# Side-chain replacements in a minibinder against a phage Dps protein

A surface made largely of loop and rich in charged residues is a difficult place to bind. Its polar groups are already well solvated, so a binder must compensate for the water it displaces, with little nonpolar area to help. Such a site was studied here on the Dps DNA-binding ferritin-like protein of an uncultured Caudovirales phage, using a 68-residue minibinder. All structures and changes in binding came from a model, and nothing was measured experimentally.

Target sequence: MALIKTRLTTMSLPDKLKVYLATNTSFYLKAHGFHWNVTGPNFPQYHALLDMIYNDAYGAIDTIAEYIRSLDEFAPASFSRYTELTKIEDQTKIPKAELMIKELLQDNDMIIDMLKDIFKEANLAEENGIANFIADRQSQHGKWHWQLKATLE

Starting binder: ESLLERILRVKRELEAAGLSDEEVAAVLDEIEDGEVSDTTILTDEEYEAWTVIASVQRRAKDRRLSRV

Folding the sequences together gives this model.
């Protein structure tokens, strides 16, 4: 039985947004922590790139939560619930700078896939406001995919 | 025995003994916490050990969410 795959494909739009809220919060914190701790010869450019990423990801949190509320569901709001829901594994140690960028790129790409699924579900539900917001997030993560990948080259 | 070799060996032994992914992850986390600082930059080997542990934690979480 492919229970995990079947459950994801049948998850409600609000439940998908709860996973996205937790995952985006993990992504924000990882980027912010990498911004604090990055070192090395590429510090100026890595520090600035991470600054832009964590600020934008932080800025999305409230909007995601309020869309969950607009669908008549309560938004999860605790570290323990976010840890259960997130698709990102927390980085509890300090990687070398290039590994920070590589890890963030991998997480960014997973978020892109998540956003594609949410966009499809929002359109099927005729939630055009949510779909528009998700498309804007797709655009931003697409830009970060290019920037993070180019930074590793 | 390196940290990575120890992590891989203990993971194999616990899995062969039938421990759940959650139980395996808890033991591996304890080993990592005892040997790897969270305030110094990881060596390449330490990072690889981290990725091994992270994969077990991911599997444990996926099982809880599946409610098999």
């Amino acid at each position: 039985m492919a229970l995990i795959k079947t459950r994801l494909t049948t998850m409600s739009l609000p439940d998908k947004l709860k996973v996205y809220l937790a995952t985006n919060t993990s992504f924000y914190l990882k980027a912010h922590g990498f911004h604090w701790n990055v070192t090395g010869p590429n510090f100026p450019q890595y520090h600035a790139l991470l600054d832009m990423i964590y600020n934008d990801a932080y800025g999305a949190i409230d909007t995601i939560a309020e869309y969950i509320r607009s669908l008549d569901e309560f938004a999860p709001a605790s570290f323990s619930r976010y840890t259960e829901l997130t698709k990102i594994e927390d980085q509890t140690k300090i990687p070398k700078a290039e590994l920070m960028i590589k890890e963030l790129l991998q997480d960014n790409d997973m978020i892109i896939d998540m956003l594609k699924d949410i966009f499809k579900e929002a359109n099927l539900a005729e939630e055009n406001g949510i779909a528009n917001f998700i498309a804007d997030r797709q655009s931003q993560h697409g830009k970060w995919h290019w920037q993070l990948k180019a930074t590793l080259e | 025995e390196s940290l990575l070799e120890r992590i891989l060996r203990v993971k194999r032994e616990l899995e062969a003994a039938g421990l759940s992914d959650e139980e395996v992850a808890a033991v591996l986390d304890e080993i990592e916490d005892g040997e790897v600082s969270d305030t110094t930059i990881l060596t390449d080997e330490e990072y690889e050990a981290w990725t091994v542990i992270a994969s077990v934690q991911r599997r444990a979480k996926d099982r809880r969410l599946s409610r098999v």

The site spanned target residues T83 to E103, mostly loop with helix at either end. The binder faced it with its second and third helices and the loop joining them. Below, residues numbered 83 or higher are the target's, and the rest are the binder's unless stated otherwise. Each variant was built on, and compared with, the best design so far.

## 1. E32K

E32, in the second helix, lay against the target's K93. With lysine in its place, predicted binding was reduced. The model could not place the variant reliably, perhaps because like charges now faced each other.

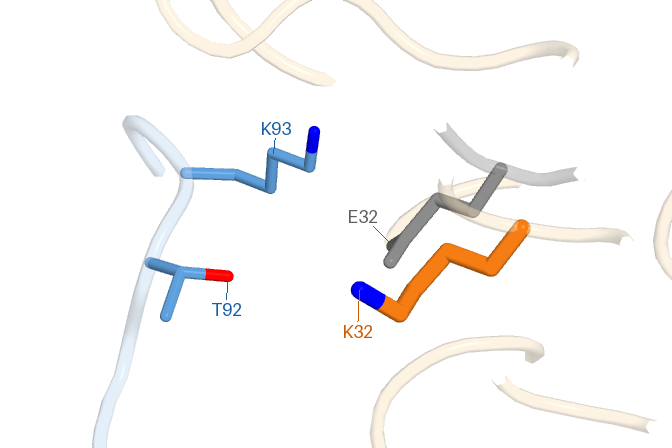
E32K near target T92 and K93, with the old side chain in gray, the new one in orange and target residues in blue. Here and below, any dashes link polar atoms that lie close in one sampled model; the text counts only contacts that most of the models share.

## 2. T40L + W50R

Loop residue T40 grazed I94, while W50, in the third helix, hydrogen-bonded to Q91 and rested on Q91 and E103. The variant was a poorer predicted binder, with an uncertain docking position. Losing the broad indole surface may have mattered, although T40L was not tested separately.

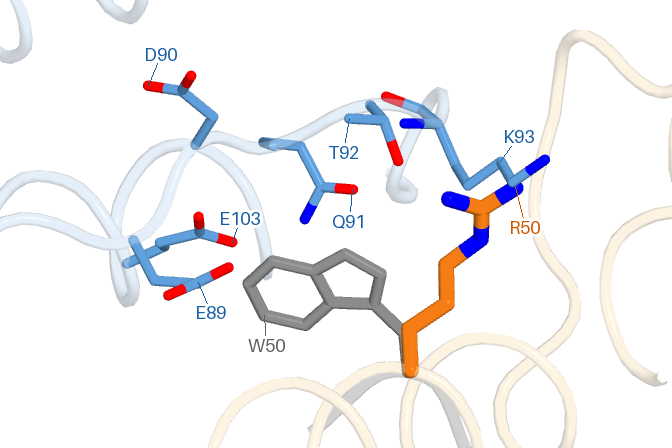
W50R, laid onto the earlier design's pose, with target E89 to K93 and E103.

## 3. E32P + R58I

E32 touched K93, and R58, in the third helix, hydrogen-bonded to the K87 backbone. Replacing both gave a predicted loss. No dependable complex emerged, and either change could have been responsible: proline disrupts helices, and an isoleucine side chain cannot donate a hydrogen bond.

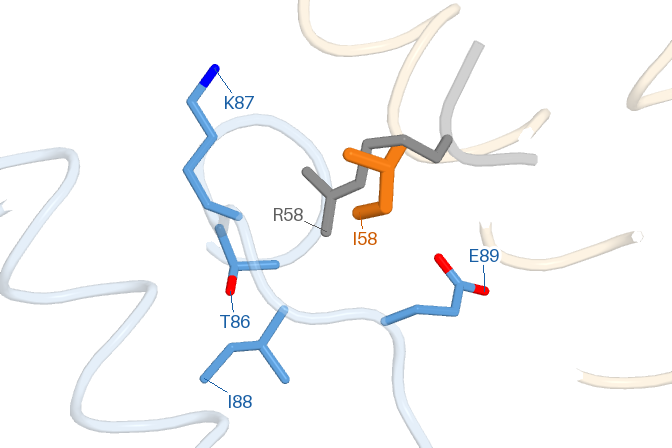
R58I beside target T86, K87, I88 and E89.

## 4. S37Y + D44Q

S37, in the loop, brushed K93, and D44, early in the third helix, formed a salt bridge with K96. This variant was expected to be a weaker binder. Its placement was unresolved; neutral glutamine could not preserve the charge pair, and tyrosine may have crowded the loop.

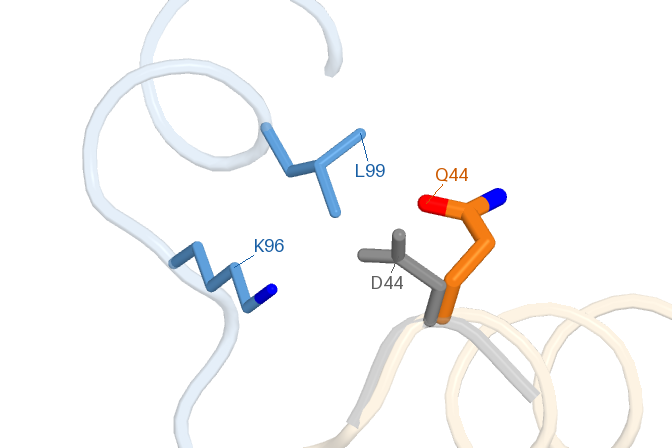
D44Q with target K96 and L99.

## 5. Q57Y + R67V

Q57, in the third helix, only just reached E89, and R67 had no lasting contact with the target. Predicted binding was essentially unchanged. Tyrosine also merely skimmed E89 and valine stayed free, suggesting that both positions were peripheral.

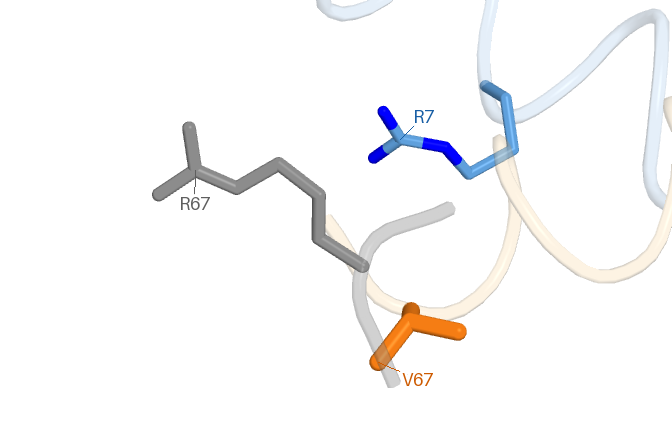
R67V and the target's R7.

## 6. T39G

T39, in the loop, made marginal contact with I94. Glycine there improved predicted binding, and the variant became the best design so far. The contacts did not explain the gain, since the I94 contact remained marginal and W50 lost its hydrogen bond to Q91. Glycine may have permitted a backbone conformation that was difficult for threonine.

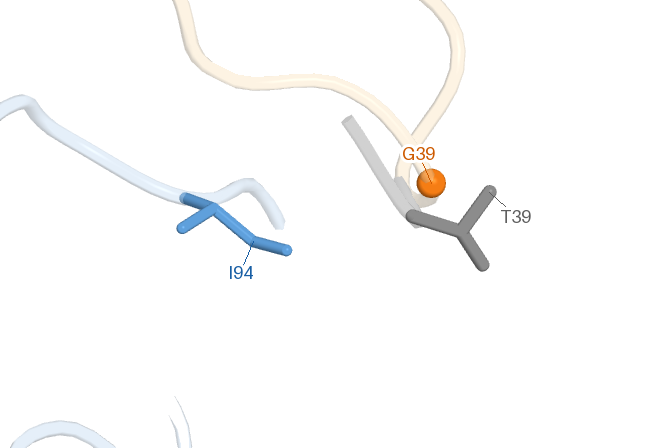
T39G next to target I94.

## 7. E32L

E32 still leaned on K93. The leucine variant was a better predicted binder and was carried forward. L32 kept that contact, although V36 ceased to pack against K93. Leucine favors helices and probably suited the hydrocarbon stem of the lysine, without the cost of desolvating a carboxylate.

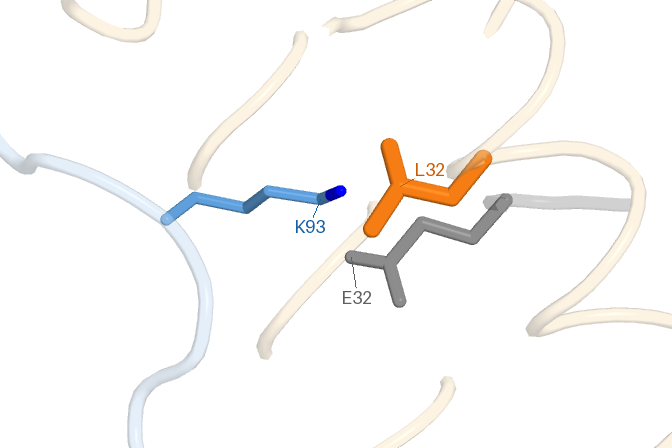
E32L against target K93.

## 8. V36A

The backbone of loop residue V36 hydrogen-bonded to K93. Shortening its side chain made the design less likely to bind, by the model. A36 held no persistent contact, so the valine may have helped position the backbone in this version of the loop.

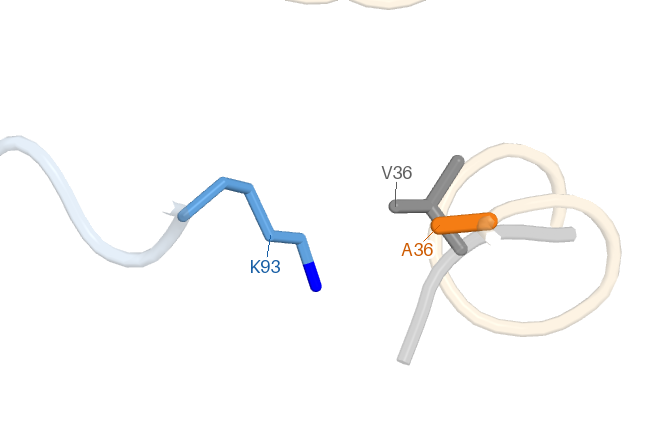
V36A near target K93.

## 9. Y47F + K61E

Y47 lay on P95 and L99 and hydrogen-bonded to E103. Farther along the third helix, K61 hydrogen-bonded to the backbones of T83 and T86. The predicted loss was large, and the model found no convincing arrangement of the complex. Each replacement removed a hydrogen-bond donor, and K61E also brought negative charge near E84 and E89, but their effects could not be separated.

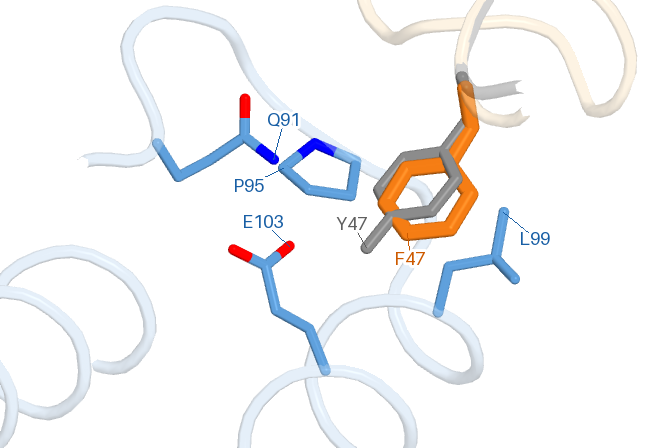
Y47F among target Q91, P95, L99 and E103.

## 10. K61N

Here the backbone-binding K61 was replaced alone. Predicted binding stayed about the same, and the replacement was not kept. N61 only grazed T83 and E89, and V36 lost its hydrogen bond to K93. Why these losses cost so little was unclear.

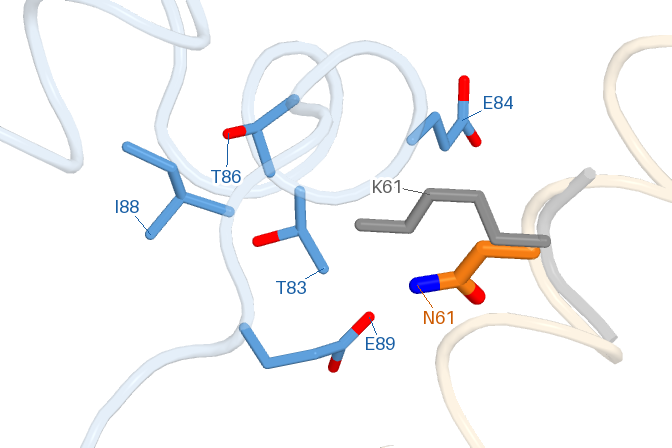
K61N with target T83, E84, T86, I88 and E89.

## 11. V36A + S37P

V36 bonded to K93 through its backbone, and S37 touched the same lysine lightly. Together the replacements gave a predicted gain, and both were adopted. A36 retained the hydrogen bond, while P37 stayed at the fringe. D38 now rested on and hydrogen-bonded to T92, and G39 paired with the T92 backbone, although packing of I41 on K96 and of L42 on I94 was lost. Since V36A alone had been unfavorable, proline probably made the difference by restraining the loop, with or without help from alanine.

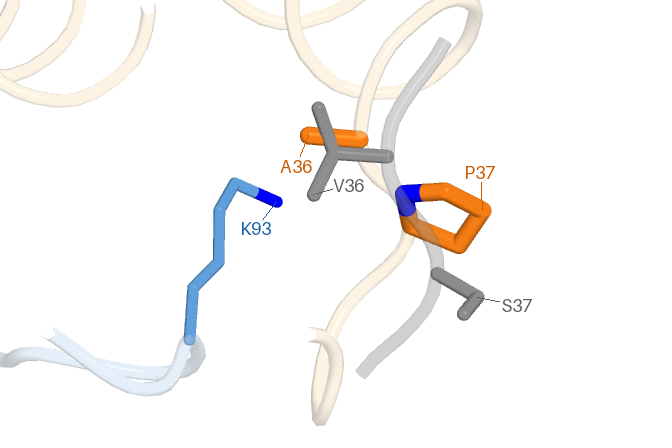
V36A and S37P beside target K93.

## 12. L32F + S66A

L32 sat against K93, whereas S66, late in the third helix, was clear of the target. The variant was a poorer predicted binder. F32 still met K93 and A66 met nothing, so the contacts offered no explanation. The rigid ring may have fitted less well than leucine, but it was not tested alone.

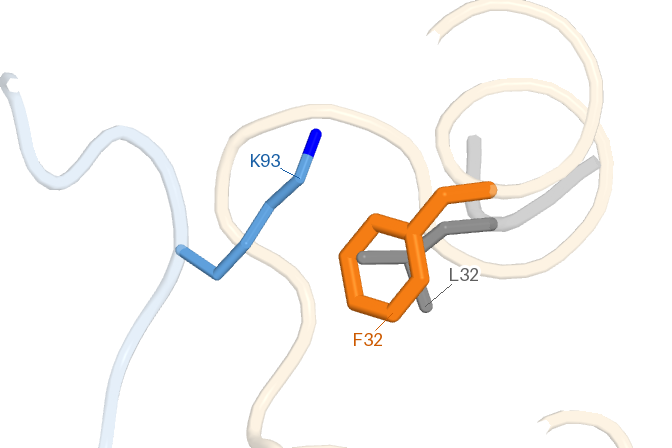
L32F against target K93.

## 13. A26R

A26, in the second helix, did not engage the target. Arginine left predicted binding much as it was. It too formed no stable contact, as expected of a position outside the interface.

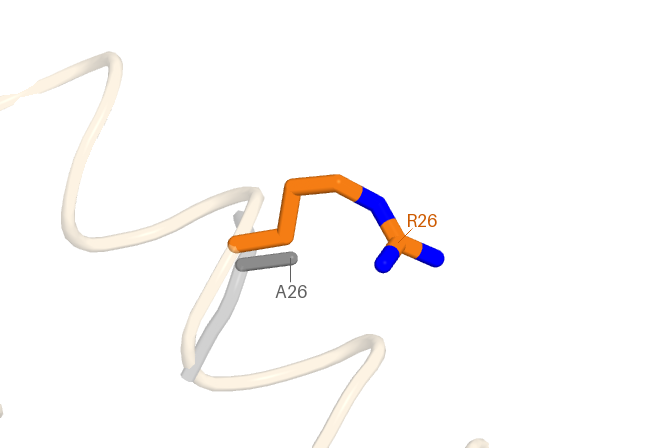
A26R, with no target residue close enough to be drawn.

## 14. K11R + G39T

K11, in the first helix, lay away from the site, while G39 paired with the T92 backbone. Predicted binding was sharply reduced. R11 remained free, but T39 lost the pairing and only brushed I94, and D38 lost its hold on T92 and a salt bridge with K93. Renewed contact between I41 and K96 and a salt bridge from R64 to E84 did not compensate. Threonine was the likelier cause, consistent with variant 6.

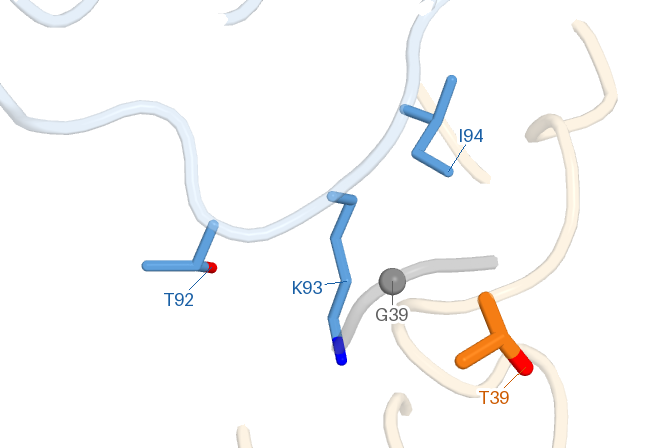
G39T with target T92, K93 and I94.

## 15. K61N

K61, still bonded to the T83 and T86 backbones, was replaced again, now in the design containing A36 and P37. This time the variant was expected to be a weaker binder. N61 bonded only to T86, although L65 gained contact with L85. Given variant 10, the value of lysine's longer reach appeared to depend on the rest of the interface.

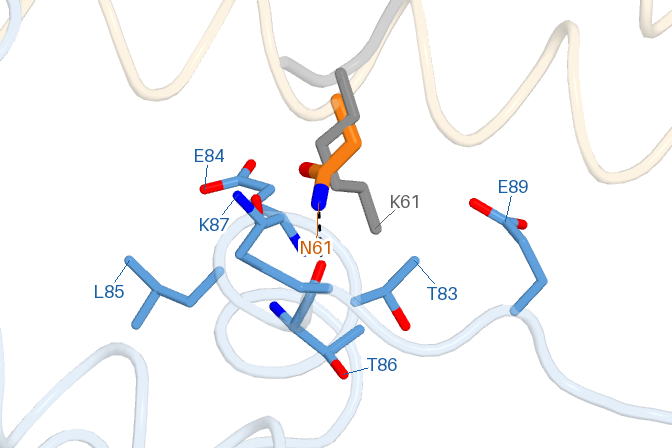
K61N with target T83 to K87 and E89.

## 16. G39A + R58K

G39 hydrogen-bonded to T92, backbone to backbone, and R58 by now only skimmed E89. The pair produced a large predicted loss. Yet A39 kept its bond, and K58 gained packing and a backbone hydrogen bond with E89; only the packing of D38 on T92 disappeared. The contacts thus explained little. Even a methyl group may have strained the loop at position 39, though R58K could have contributed.

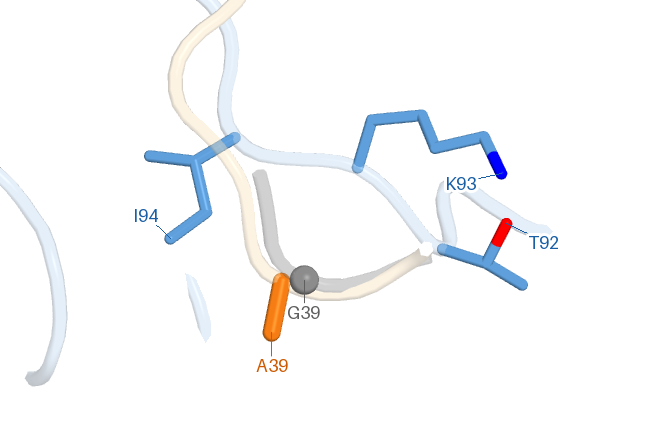
G39A with target T92, K93 and I94.

## 17. T43D

T43, at the end of the loop, was in slight contact with K96. Aspartate made no appreciable difference to predicted binding and was not retained. Despite its complementary charge, it formed no salt bridge with K96. Elsewhere, Q57 settled against E89 and K61 formed a salt bridge with it, without net benefit.

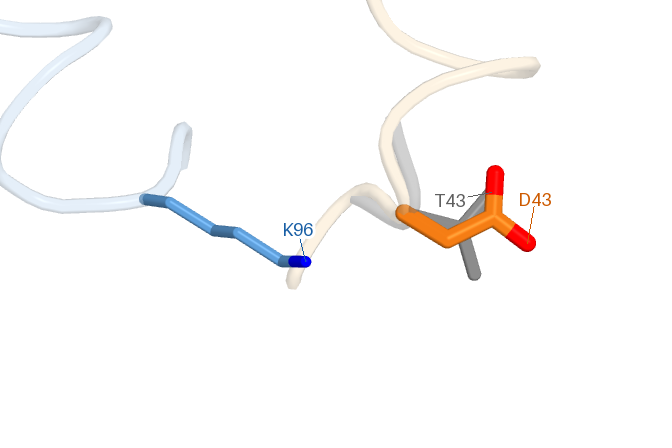
T43D near target K96.

## 18. Y47N + V68L

Y47 covered P95, L99 and E103 and hydrogen-bonded to E103, while the terminal V68 grazed the target's R7. By the model, this variant was far less likely to bind. N47 retained only L99 and L68 lost touch with the target, although Q57 gained contact with E89. Loss of the tyrosine probably dominated, as asparagine was too small to replace either its ring or its distant hydroxyl.

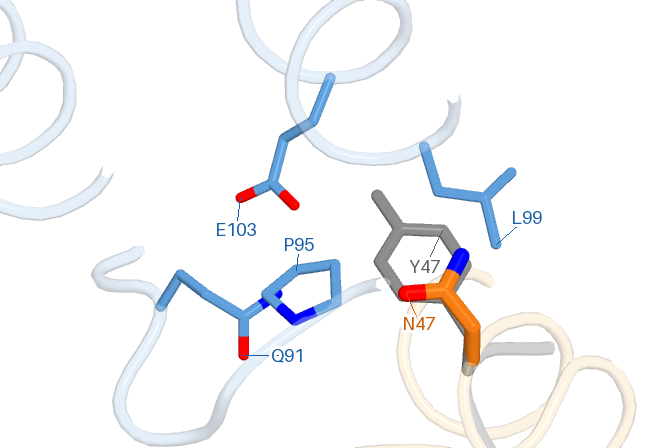
Y47N among target Q91, P95, L99 and E103.

## 19. D29K + I53V

Neither D29, in the second helix, nor I53, in the third, made sustained contact with the target. Predicted binding was improved, and both replacements were kept. K29 and V53 also stayed out of the interface, so any benefit was presumably indirect, through the binder's charge or fold, and could not be assigned to either.

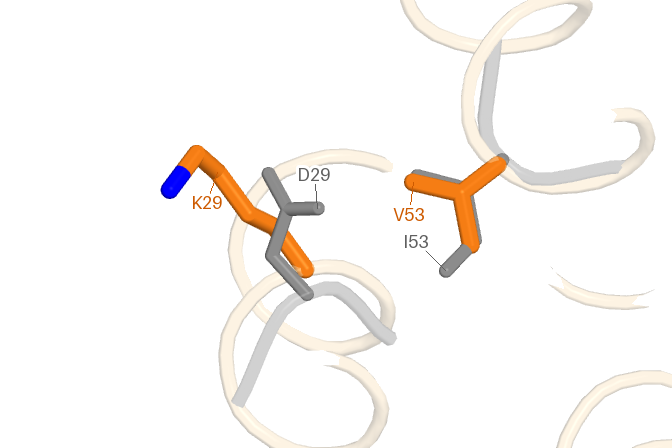
D29K and I53V, with no target residue close enough to be drawn.

## What the predictions favored at this site

Variant 19 was the best design overall, carrying D29K + E32L + V36A + S37P + T39G + I53V. It was a far better predicted binder than the starting design, and its interface was modelled with confidence.

Final binder: ESLLERILRVKRELEAAGLSDEEVAAVLKEILDGEAPDGTILTDEEYEAWTVVASVQRRAKDRRLSRV

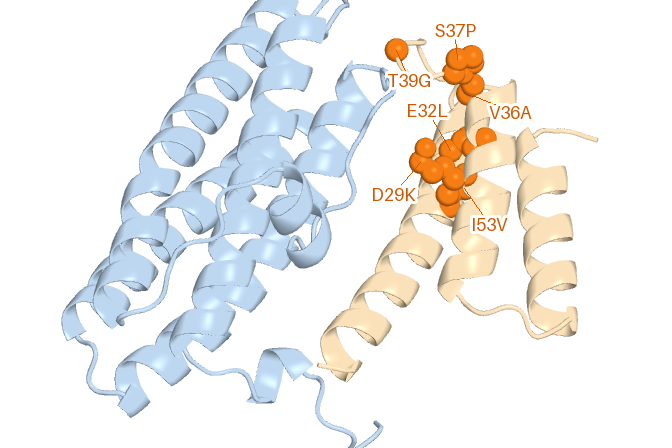
The final complex, with the target in pale blue, the binder in pale orange and side chains that differ from the start as orange spheres.

The predictions favored a binder loop that followed the target's backbone, with G39 bonded to T92, and T40 and L42 to I94. Glycine was preferred at 39, and alanine at 36 was favorable only alongside proline at 37. The target's K93 was best met by nonpolar leucines at 32 and 42 and acidic side chains at 33 and 38.

Along the third helix, the favored design paired D44 with K96 and D62 with K87. It placed tyrosine at 47 over P95, L99 and E103, tryptophan at 50 over Q91 and E103, and a long hydrogen-bond donor, K61, at the T83 and T86 backbones. A54 and R58 rested on E89, and L65 on K87.

The predictions argued against lysine at 32 and, in the final loop, asparagine at 61. On the less direct evidence of paired replacements, they also disfavored proline or phenylalanine at 32, any side chain at 39, and the loss of D44, Y47, W50 or R58.